The target is Holo-ACP synthase from Mycoplasmatota, possibly one domain of it, and the binder is a nanobody; residues are numbered sequentially along each chain as shown.

Target sequence: MIGIDITKLSRFKNKTDAFLKKVLHPNELVLYNQLNNDEKIKFLATRWVIKEAIFKANNQKSSFSKLNIVKNKLKYWLIDNNEIIDHRFQISTSNDGDFVVAVVYLIDRR

Starting binder sequence: QVQLQESGGGLVMTGGSLRLSCAVSGRTSSTNGMAWFRQAPGKEREFVSGMILNNGNTYSADSVKDRFTISRDKTKNTVYLQMNSLKPEDTAVYYCAAIPVYRDDDDGVYAASNYWGQGTQVTVSS

Folding the sequences together gives this model.
């Protein structure tokens, strides 16, 4: 199952604390708050577009604040609260100018 | 290496207060985020309160934001969690965490695993 989403970085300027808490997992919020303004915009937009793509690929909706997305060098992963990677979600992103896109491939082999 | 040691846990009555301490030692140059998490028996570890060290900004989970306050003593290299108006549901092991941020040239920010303390037990009796 595949999900894709695209967004503009500029949409994520000047977001309220309430918006941030709704979209970002608490661990992501700790990372976000360490960033400068330009990094904050890119971080938030990228997490948003990944979570939108996850929602489109997944049959069950989770609130965005429950999804913890980490980047390890060149790769994004969905992890749980014990920092265990959910390898079923294969995540790729690209950005150019004001745009960021995410693709999520959900591998579900039960 | 960053090492974290929690202290100040114990048994307290409903409505009581405790102050937890987290002594930070080792190299912290890549670490600007500090937070408290907790884990009750049979539950996942959950976020409680966090602080950004270089500007002092704090943020807390909605369930504790009016009762718990995170703070720092720069001279002692120590982070605190003041817990007031304690409830039985606050019973948990409390963990201090240091949250490093690394940057790359291409797309910004990544993080390695958090540094965790050993935890300190807080028990709130009715």
């Amino acid at each position: 199952m595949i999900g894709i989403d695209i967004t503009k970085l500029s949409r994520f300027k000047n977001k309220t604390d309430a918006f941030l808490k709704k979209v970002l997992h608490p661990n992501e919020l700790v990372l976000y708050n360490q960033l400068n303004n330009d990094e904050k915009i890119k971080f938030l937009a990228t997490r948003w577009v990944i979570k939108e793509a996850i929602f489109k690929a997944n049959n069950q909706k989770s609130s965005f604040s429950k999804l913890n997305i980490v980047k390890n060098k060149l790769k994004y992963w969905l992890i749980d609260n014990n920092e265990i990677i959910d390898h079923r979600f294969q995540i790729s992103t690209s950005n150019d100018g004001d745009f960021v896109v995410a693709v999520v491939y959900l591998i579900d082999r039960r | 290496q960053v090492q974290l040691q929690e202290s100040g846990g114990g048994l307290v009555m409903t409505g009581g207060s405790l102050r937890l301490s987290c002594a930070v030692s080792g190299r912290t140059s890549s670490t600007n985020g500090m937070a408290w998490f907790r884990q009750a028996p049979g539950k996942e570890r959950e976020f409680v309160s966090g602080m950004i060290l270089n500007n002092g900004n704090t943020y807390s989970a909605d369930s504790v934001k009016d009762r718990f306050t995170i703070s720092r003593d720069k001279t002692k290299n120590t982070v605190y969690l003041q817990m007031n108006s304690l409830k039985p549901e606050d019973t948990a092991v409390y963990y201090c965490a240091a949250i490093p941020v690394y940057r790359d040239d291409d797309d910004g920010v990544y993080a390695a695993s958090n540094y965790w303390g050993q935890g300190t037990q807080v028990t709130v009796s009715s």

Every structure and every outcome described here is computed by a prediction model; none has been measured in an assay.

The first variant changes Val109 to Arg and Ser113 to Gln, both in CDR3, and is predicted to bind far more tightly than the starting design. Val109 packs against target Leu35, while Ser113 only grazes target Glu83. Arg109 covers target Leu31, Gln34 and Leu35 and hydrogen-bonds to the backbone of Gln34; Gln113 now packs against Glu83. Longer side chains can reach more of the target, which may help, but the pair does not show which replacement matters. Both carry forward.

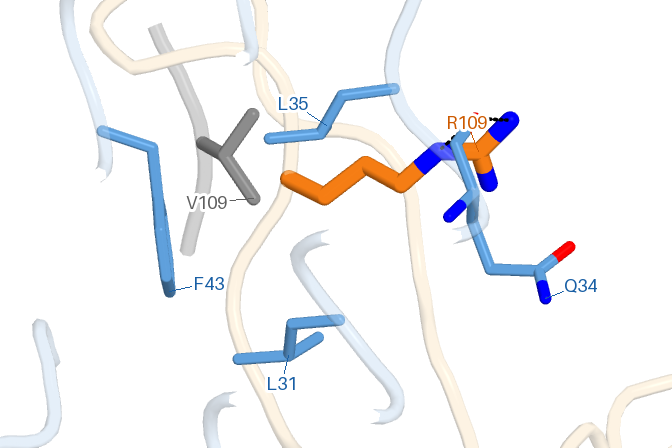
Val109 to Arg, with the old side chain in gray, the new one in orange and target residues Leu31, Gln34, Leu35 and Phe43 in blue. Only one of the repeated predictions is pictured each time, with dashes for its possible hydrogen bonds; a bond that most other predictions lack is treated as absent in the text.

Next come Thr58 to Asn in CDR2 and Gly108 to Tyr in CDR3, and this variant outperforms the working design in silico. The new side chains themselves do little: Asn58 has no lasting contact with the target, and Tyr108 lies only lightly against target Lys71. Elsewhere, binder Asn54 gains a hydrogen bond to target Gln34. The contacts therefore explain the gain only in part, and the two replacements cannot be separated. Both join the working design.

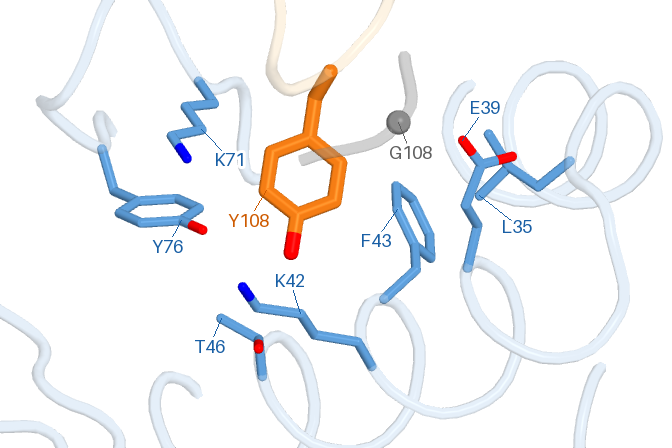
Gly108 to Tyr, shown with target residues Leu35, Glu39, Lys42, Phe43, Thr46, Lys71 and Tyr76.

Asn55 to Met, in CDR2, is predicted to impair binding severely. In the working design Asn55 hydrogen-bonds to target Asn33; Met55 still packs on that residue but cannot make the bond with its side chain. The binder also shifts, and neighboring Asn54 loses its hydrogen bonds to target Asn33 and Gln34. A likely reason is that an oily side chain is a poor partner for a polar Asn. Asn55 stays.

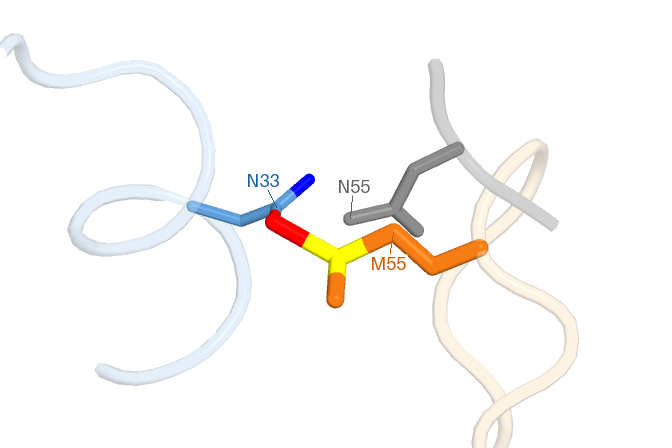
Asn55 to Met, shown with target residue Asn33.

With Tyr108 to Gly and Tyr110 to Pro, both in CDR3, the variant is predicted to bind more weakly than the working design. Tyr110 had packed against target Val70, whereas Pro110 merely brushes target Asn72, and Gly108 touches nothing steadily. Binder Val101 loses its packing on target Val30 and Leu31, only partly offset by Tyr102 reaching Leu31. Losing two large aromatic side chains may cost contact area, though their shares are unknown. Both tyrosines remain.

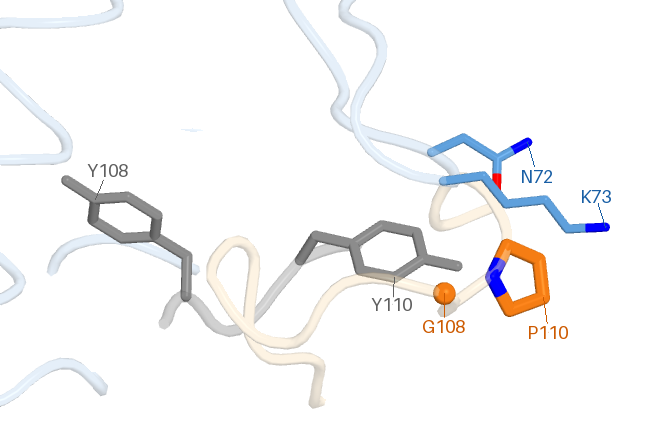
Tyr108 to Gly and Tyr110 to Pro, with the old binder laid onto the new pose and target residues Asn72 and Lys73 drawn.

Asn54 to Leu, in CDR2, underperforms the working design in silico. Asn54 hydrogen-bonds to target Gln34 and to the backbone of target Asn33. Leu54 sits near the same two residues with only slight contact, and the binder's pose moves. Leu has no polar group in its side chain to replace those bonds, which probably contributes to the loss. The working design keeps Asn54.

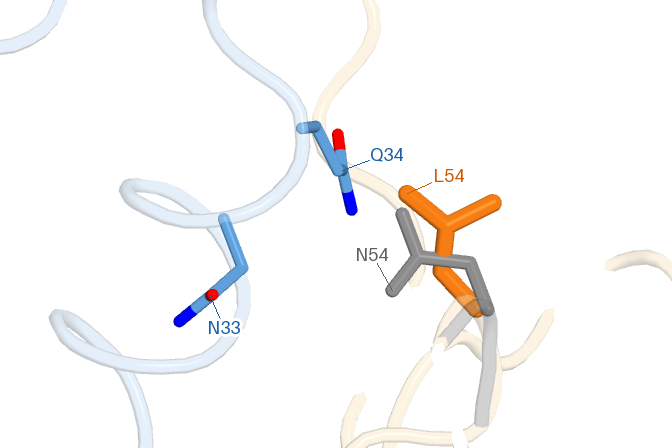
Asn54 to Leu, shown with target residues Asn33 and Gln34.

Ile52 to Ser in CDR2 and Tyr110 to Gln in CDR3 together make a variant that is predicted to bind much more weakly. Ile52 packs on target Leu29 and Asn33; Ser52 instead hydrogen-bonds to the backbone of target Val30 and touches Gln34. Gln110 loses the packing on target Val70. The pose shifts, and binder Asn54 and Asn55 both lose hydrogen bonds to target Asn33. Swapping oily Ile for small, polar Ser may weaken the packing, but Gln110 could share the blame. Neither replacement is kept.

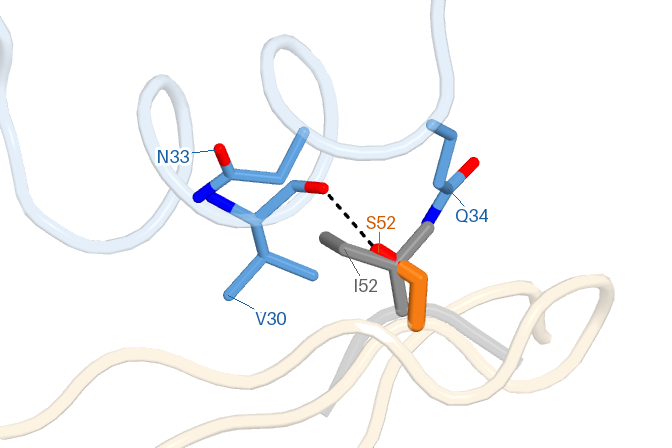
Ile52 to Ser, with the old binder laid onto the new pose and target residues Val30, Asn33 and Gln34 drawn.

Ile99 to Leu and Asp105 to Asn, both in CDR3, are predicted to impair binding by a large margin. Ile99 packs against target Asn27 and Val30, while Asp105 has no steady contact to lose. The model does not settle on a reliable placement for this variant, so its new contacts cannot be read. Leu is as oily as Ile, so a difference in shape is one possible cause, but the pairing leaves that open. The working design is unchanged.

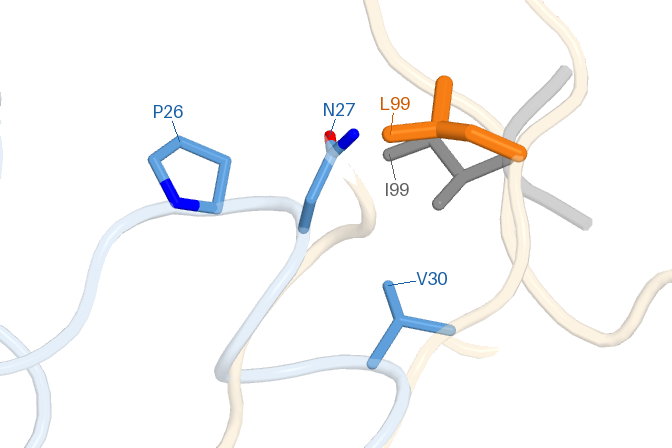
Ile99 to Leu, with the variant laid onto the earlier design's pose and target residues Pro26, Asn27 and Val30 drawn.

Asn54 is replaced again, this time by Tyr, and the variant falls far behind the working design in silico. The hydrogen bonds at stake are those to target Gln34 and the backbone of target Asn33. No trustworthy complex is predicted with Tyr54, so what replaces them is unknown. Tyr can hydrogen-bond, but it is much bulkier than Asn and may not fit the same space. Asn54 is retained.

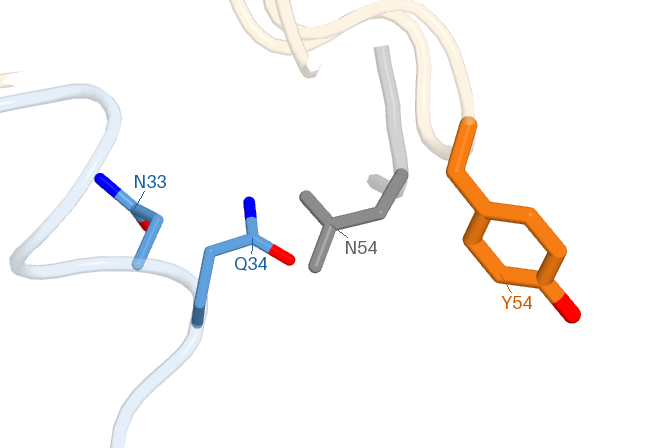
Asn54 to Tyr, with the variant laid onto the earlier design's pose and target residues Asn33 and Gln34 drawn.

Ile52 to His and Ile99 to Asn, in CDR2 and CDR3, give a variant predicted to bind far more weakly. Both isoleucines pack on the target, Ile52 against Leu29 and Asn33, Ile99 against Asn27 and Val30. Two polar side chains are probably less suited to the oily parts of these surfaces. The predicted placement is too uncertain to show which one does the harm, and both isoleucines stay.

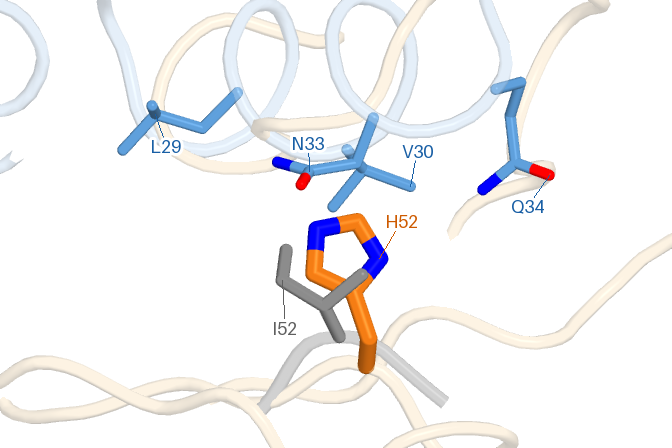
Ile52 to His, with the variant laid onto the earlier design's pose and target residues Leu29, Val30, Asn33 and Gln34 drawn.

Gly33 to Trp in CDR1 and Tyr108 to Gln in CDR3 are predicted to impair binding greatly. Gly33 lies close to target Val30 with only faint contact, and Tyr108 is similarly light against target Lys71. Trp adds a very large side chain where there was none, so crowding is a plausible cause. The binding arrangement is unresolved, however, and Gln108 may contribute. Neither replacement is adopted.

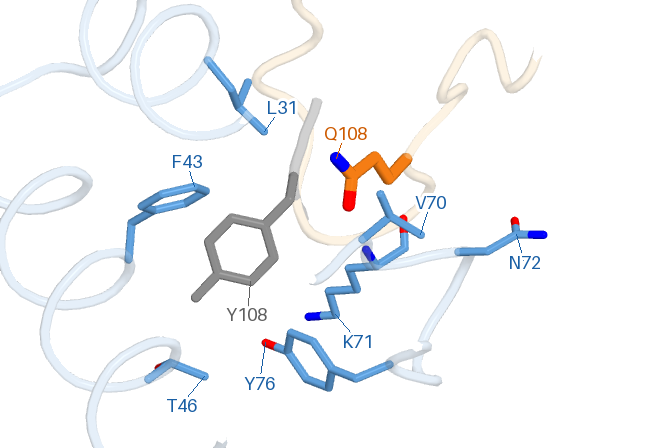
Tyr108 to Gln, with the variant laid onto the earlier design's pose and target residues Leu31, Phe43, Thr46, Val70, Lys71, Asn72 and Tyr76 drawn.

Asn54 to His in CDR2 comes with Asp107 to Phe in CDR3, and the variant is much weaker than the working design by prediction. Asn54 supplies its hydrogen bonds to target Asn33 and Gln34, while Asp107 forms a salt bridge with target Lys71. Phe has no charge with which to keep that salt bridge, a likely part of the cost. With no dependable model of the new complex, the effect of His54 cannot be separated. Asn54 and Asp107 remain.

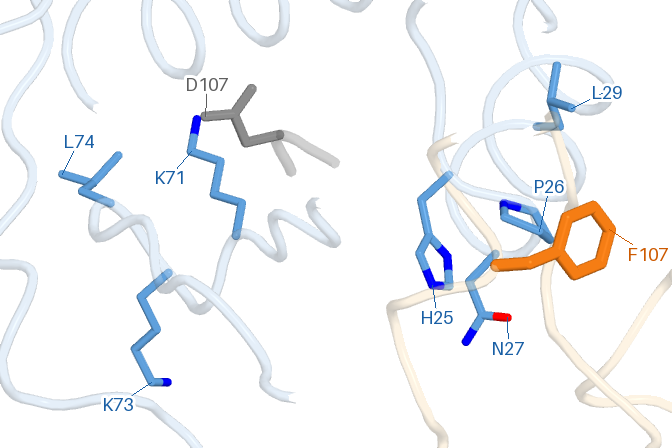
Asp107 to Phe, with the variant laid onto the earlier design's pose and target residues His25, Pro26, Asn27, Leu29, Lys71, Lys73 and Leu74 drawn.

Gly33 to His, a single replacement in CDR1, also underperforms by a wide margin in silico. Gly33 makes only faint contact with target Val30, so little direct contact is there to lose. As with Trp, the added bulk may crowd the interface, but the model offers no firm pose to confirm it. Gly33 stays.

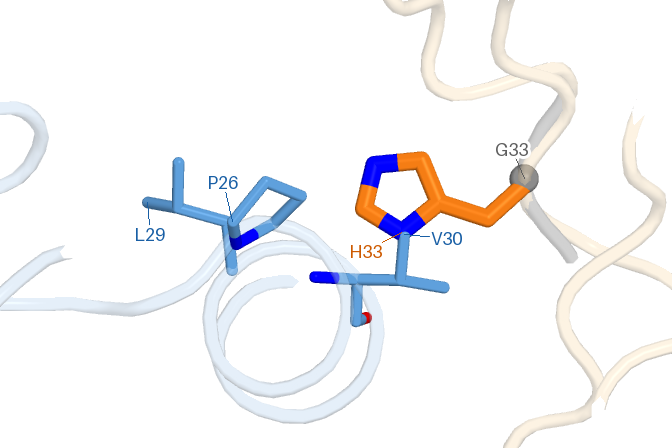
Gly33 to His, with the variant laid onto the earlier design's pose and target residues Pro26, Leu29 and Val30 drawn.

Arg109 to Val restores the starting residue in CDR3, and the variant is predicted to bind more tightly than the working design. Arg109 had packed on target Gln34 and hydrogen-bonded to its backbone. Val109 packs on target Leu31 and Leu35 instead, while binder Arg103 takes up a hydrogen bond to the Gln34 backbone. An oily side chain probably suits the two leucines better. Val109 enters the working design alongside Asn58, Tyr108 and Gln113.

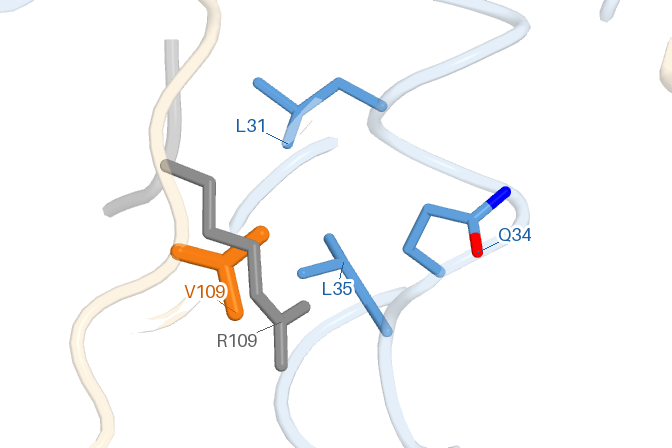
Arg109 to Val, shown with target residues Leu31, Gln34 and Leu35.

Asn54 to Asp is predicted to bind more weakly than this updated design. Asn54 now hydrogen-bonds to target Gln34 alone; Asp54 bonds to both Asn33 and Gln34, yet binder Asn55 loses its bond to Asn33. The extra bond at position 54 does not bring a gain, and the added negative charge may be unwelcome. Asn54 is kept.

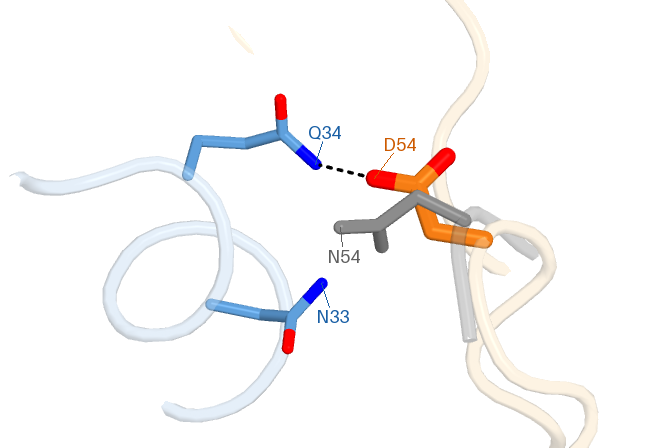
Asn54 to Asp, shown with target residues Asn33 and Gln34.

Ile52 to Leu in CDR2 and Asn114 to Arg in CDR3 make a variant that is far worse than the working design by prediction. Ile52 packs on target Leu29 and Asn33. Asn114 hydrogen-bonds to target Asn27, packs on Glu83 and bonds to Glu83 through its own backbone. Arg is much larger than Asn and may disturb this close fit, but the pose is unclear and Leu52 may also matter. Both original residues stay.

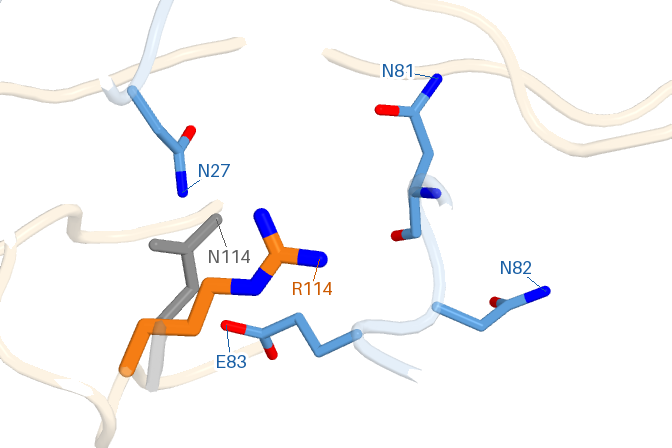
Asn114 to Arg, with the variant laid onto the earlier design's pose and target residues Asn27, Asn81, Asn82 and Glu83 drawn.

Val101 to Phe and Tyr110 to His, both in CDR3, are predicted to weaken binding sharply. Val101 packs on target Val30, Leu31 and Gln34; Phe101 keeps the last two but loses Val30. His110 gains packing on target Lys71. The pose shifts, and framework residues Phe37 and Arg45 lose contacts with target Asn81 and Asn82, despite new ones around Glu83. The larger Phe may force some of this movement, though His110 cannot be ruled out. Neither is carried forward.

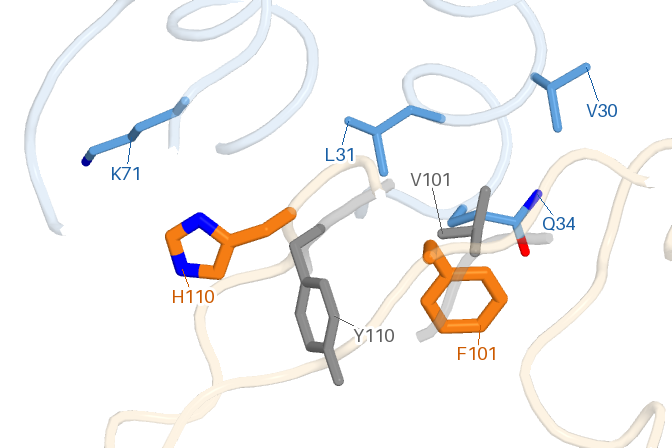
Val101 to Phe and Tyr110 to His, shown with target residues Val30, Leu31, Gln34 and Lys71.

Asn58 to Ile in CDR2 and Asn114 to Asp in CDR3 are predicted to impair binding heavily. Asn58 barely meets target Lys21, whereas Asn114 holds both Asn27 and Glu83. Asp is close to Asn in size but negatively charged, so repulsion from Glu83 is a reasonable suspicion. No reliable pose tests it, and Ile58 may contribute. The working design keeps both asparagines.

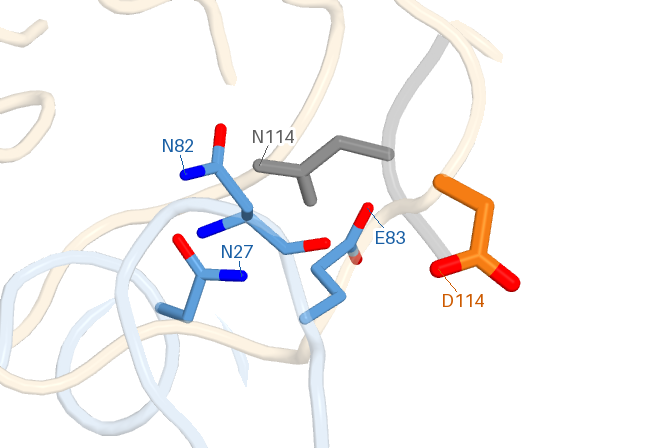
Asn114 to Asp, with the variant laid onto the earlier design's pose and target residues Asn27, Asn82 and Glu83 drawn.

The best design overall is therefore the one with Val109 restored. It differs from the start by Thr58 to Asn, Gly108 to Tyr and Ser113 to Gln, and is predicted to bind far more tightly.

Final binder sequence: QVQLQESGGGLVMTGGSLRLSCAVSGRTSSTNGMAWFRQAPGKEREFVSGMILNNGNNYSADSVKDRFTISRDKTKNTVYLQMNSLKPEDTAVYYCAAIPVYRDDDDYVYAAQNYWGQGTQVTVSS

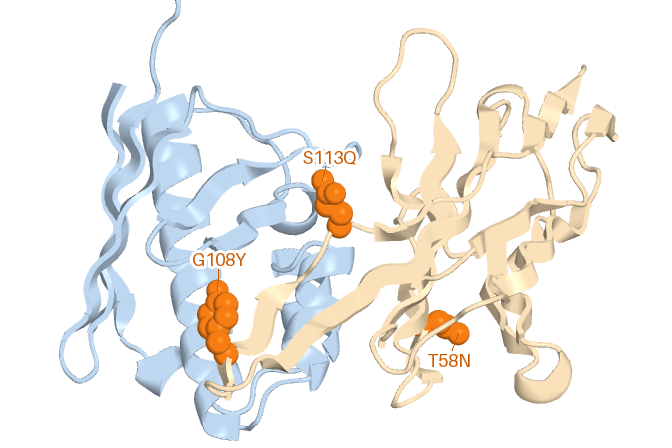
The whole final complex, with the target in pale blue, the binder in pale orange and the side chains that differ from the start as orange spheres.

The predictions favor a binder that matches oily side chains to the target's Leu29 to Leu31 and Leu35, and polar ones to Asn33, Gln34 and the loop at Asn81 to Glu83. At position 109, Val is favored over Arg beside Leu31 and Leu35. Ile52, Ile99 and Val101 also look worth keeping as compact, oily residues, although every test of them came with a second replacement.

In CDR2, Asn54 and Asn55 are the clearest polar positions. Leu, Tyr and Asp each do worse than Asn at 54, so making hydrogen bonds there is not enough by itself. Met is strongly disfavored at 55. In CDR1, Gly33 is best left small: His alone is predicted to be very costly, and Trp fares as badly in a pair.

In CDR3, Asn114 links Asn27 and Glu83, and the paired tests advise caution about a bulky or charged substitute. Gln113 adds packing on Glu83, but its own share of the gain is not isolated; nor are those of Asn58 and Tyr108. Arg103 offers a positive charge to target Glu39. Asp107 is less settled: it pairs with Lys71 in earlier poses, but in the final one it lies near Glu39, whose like charge could be unfavorable.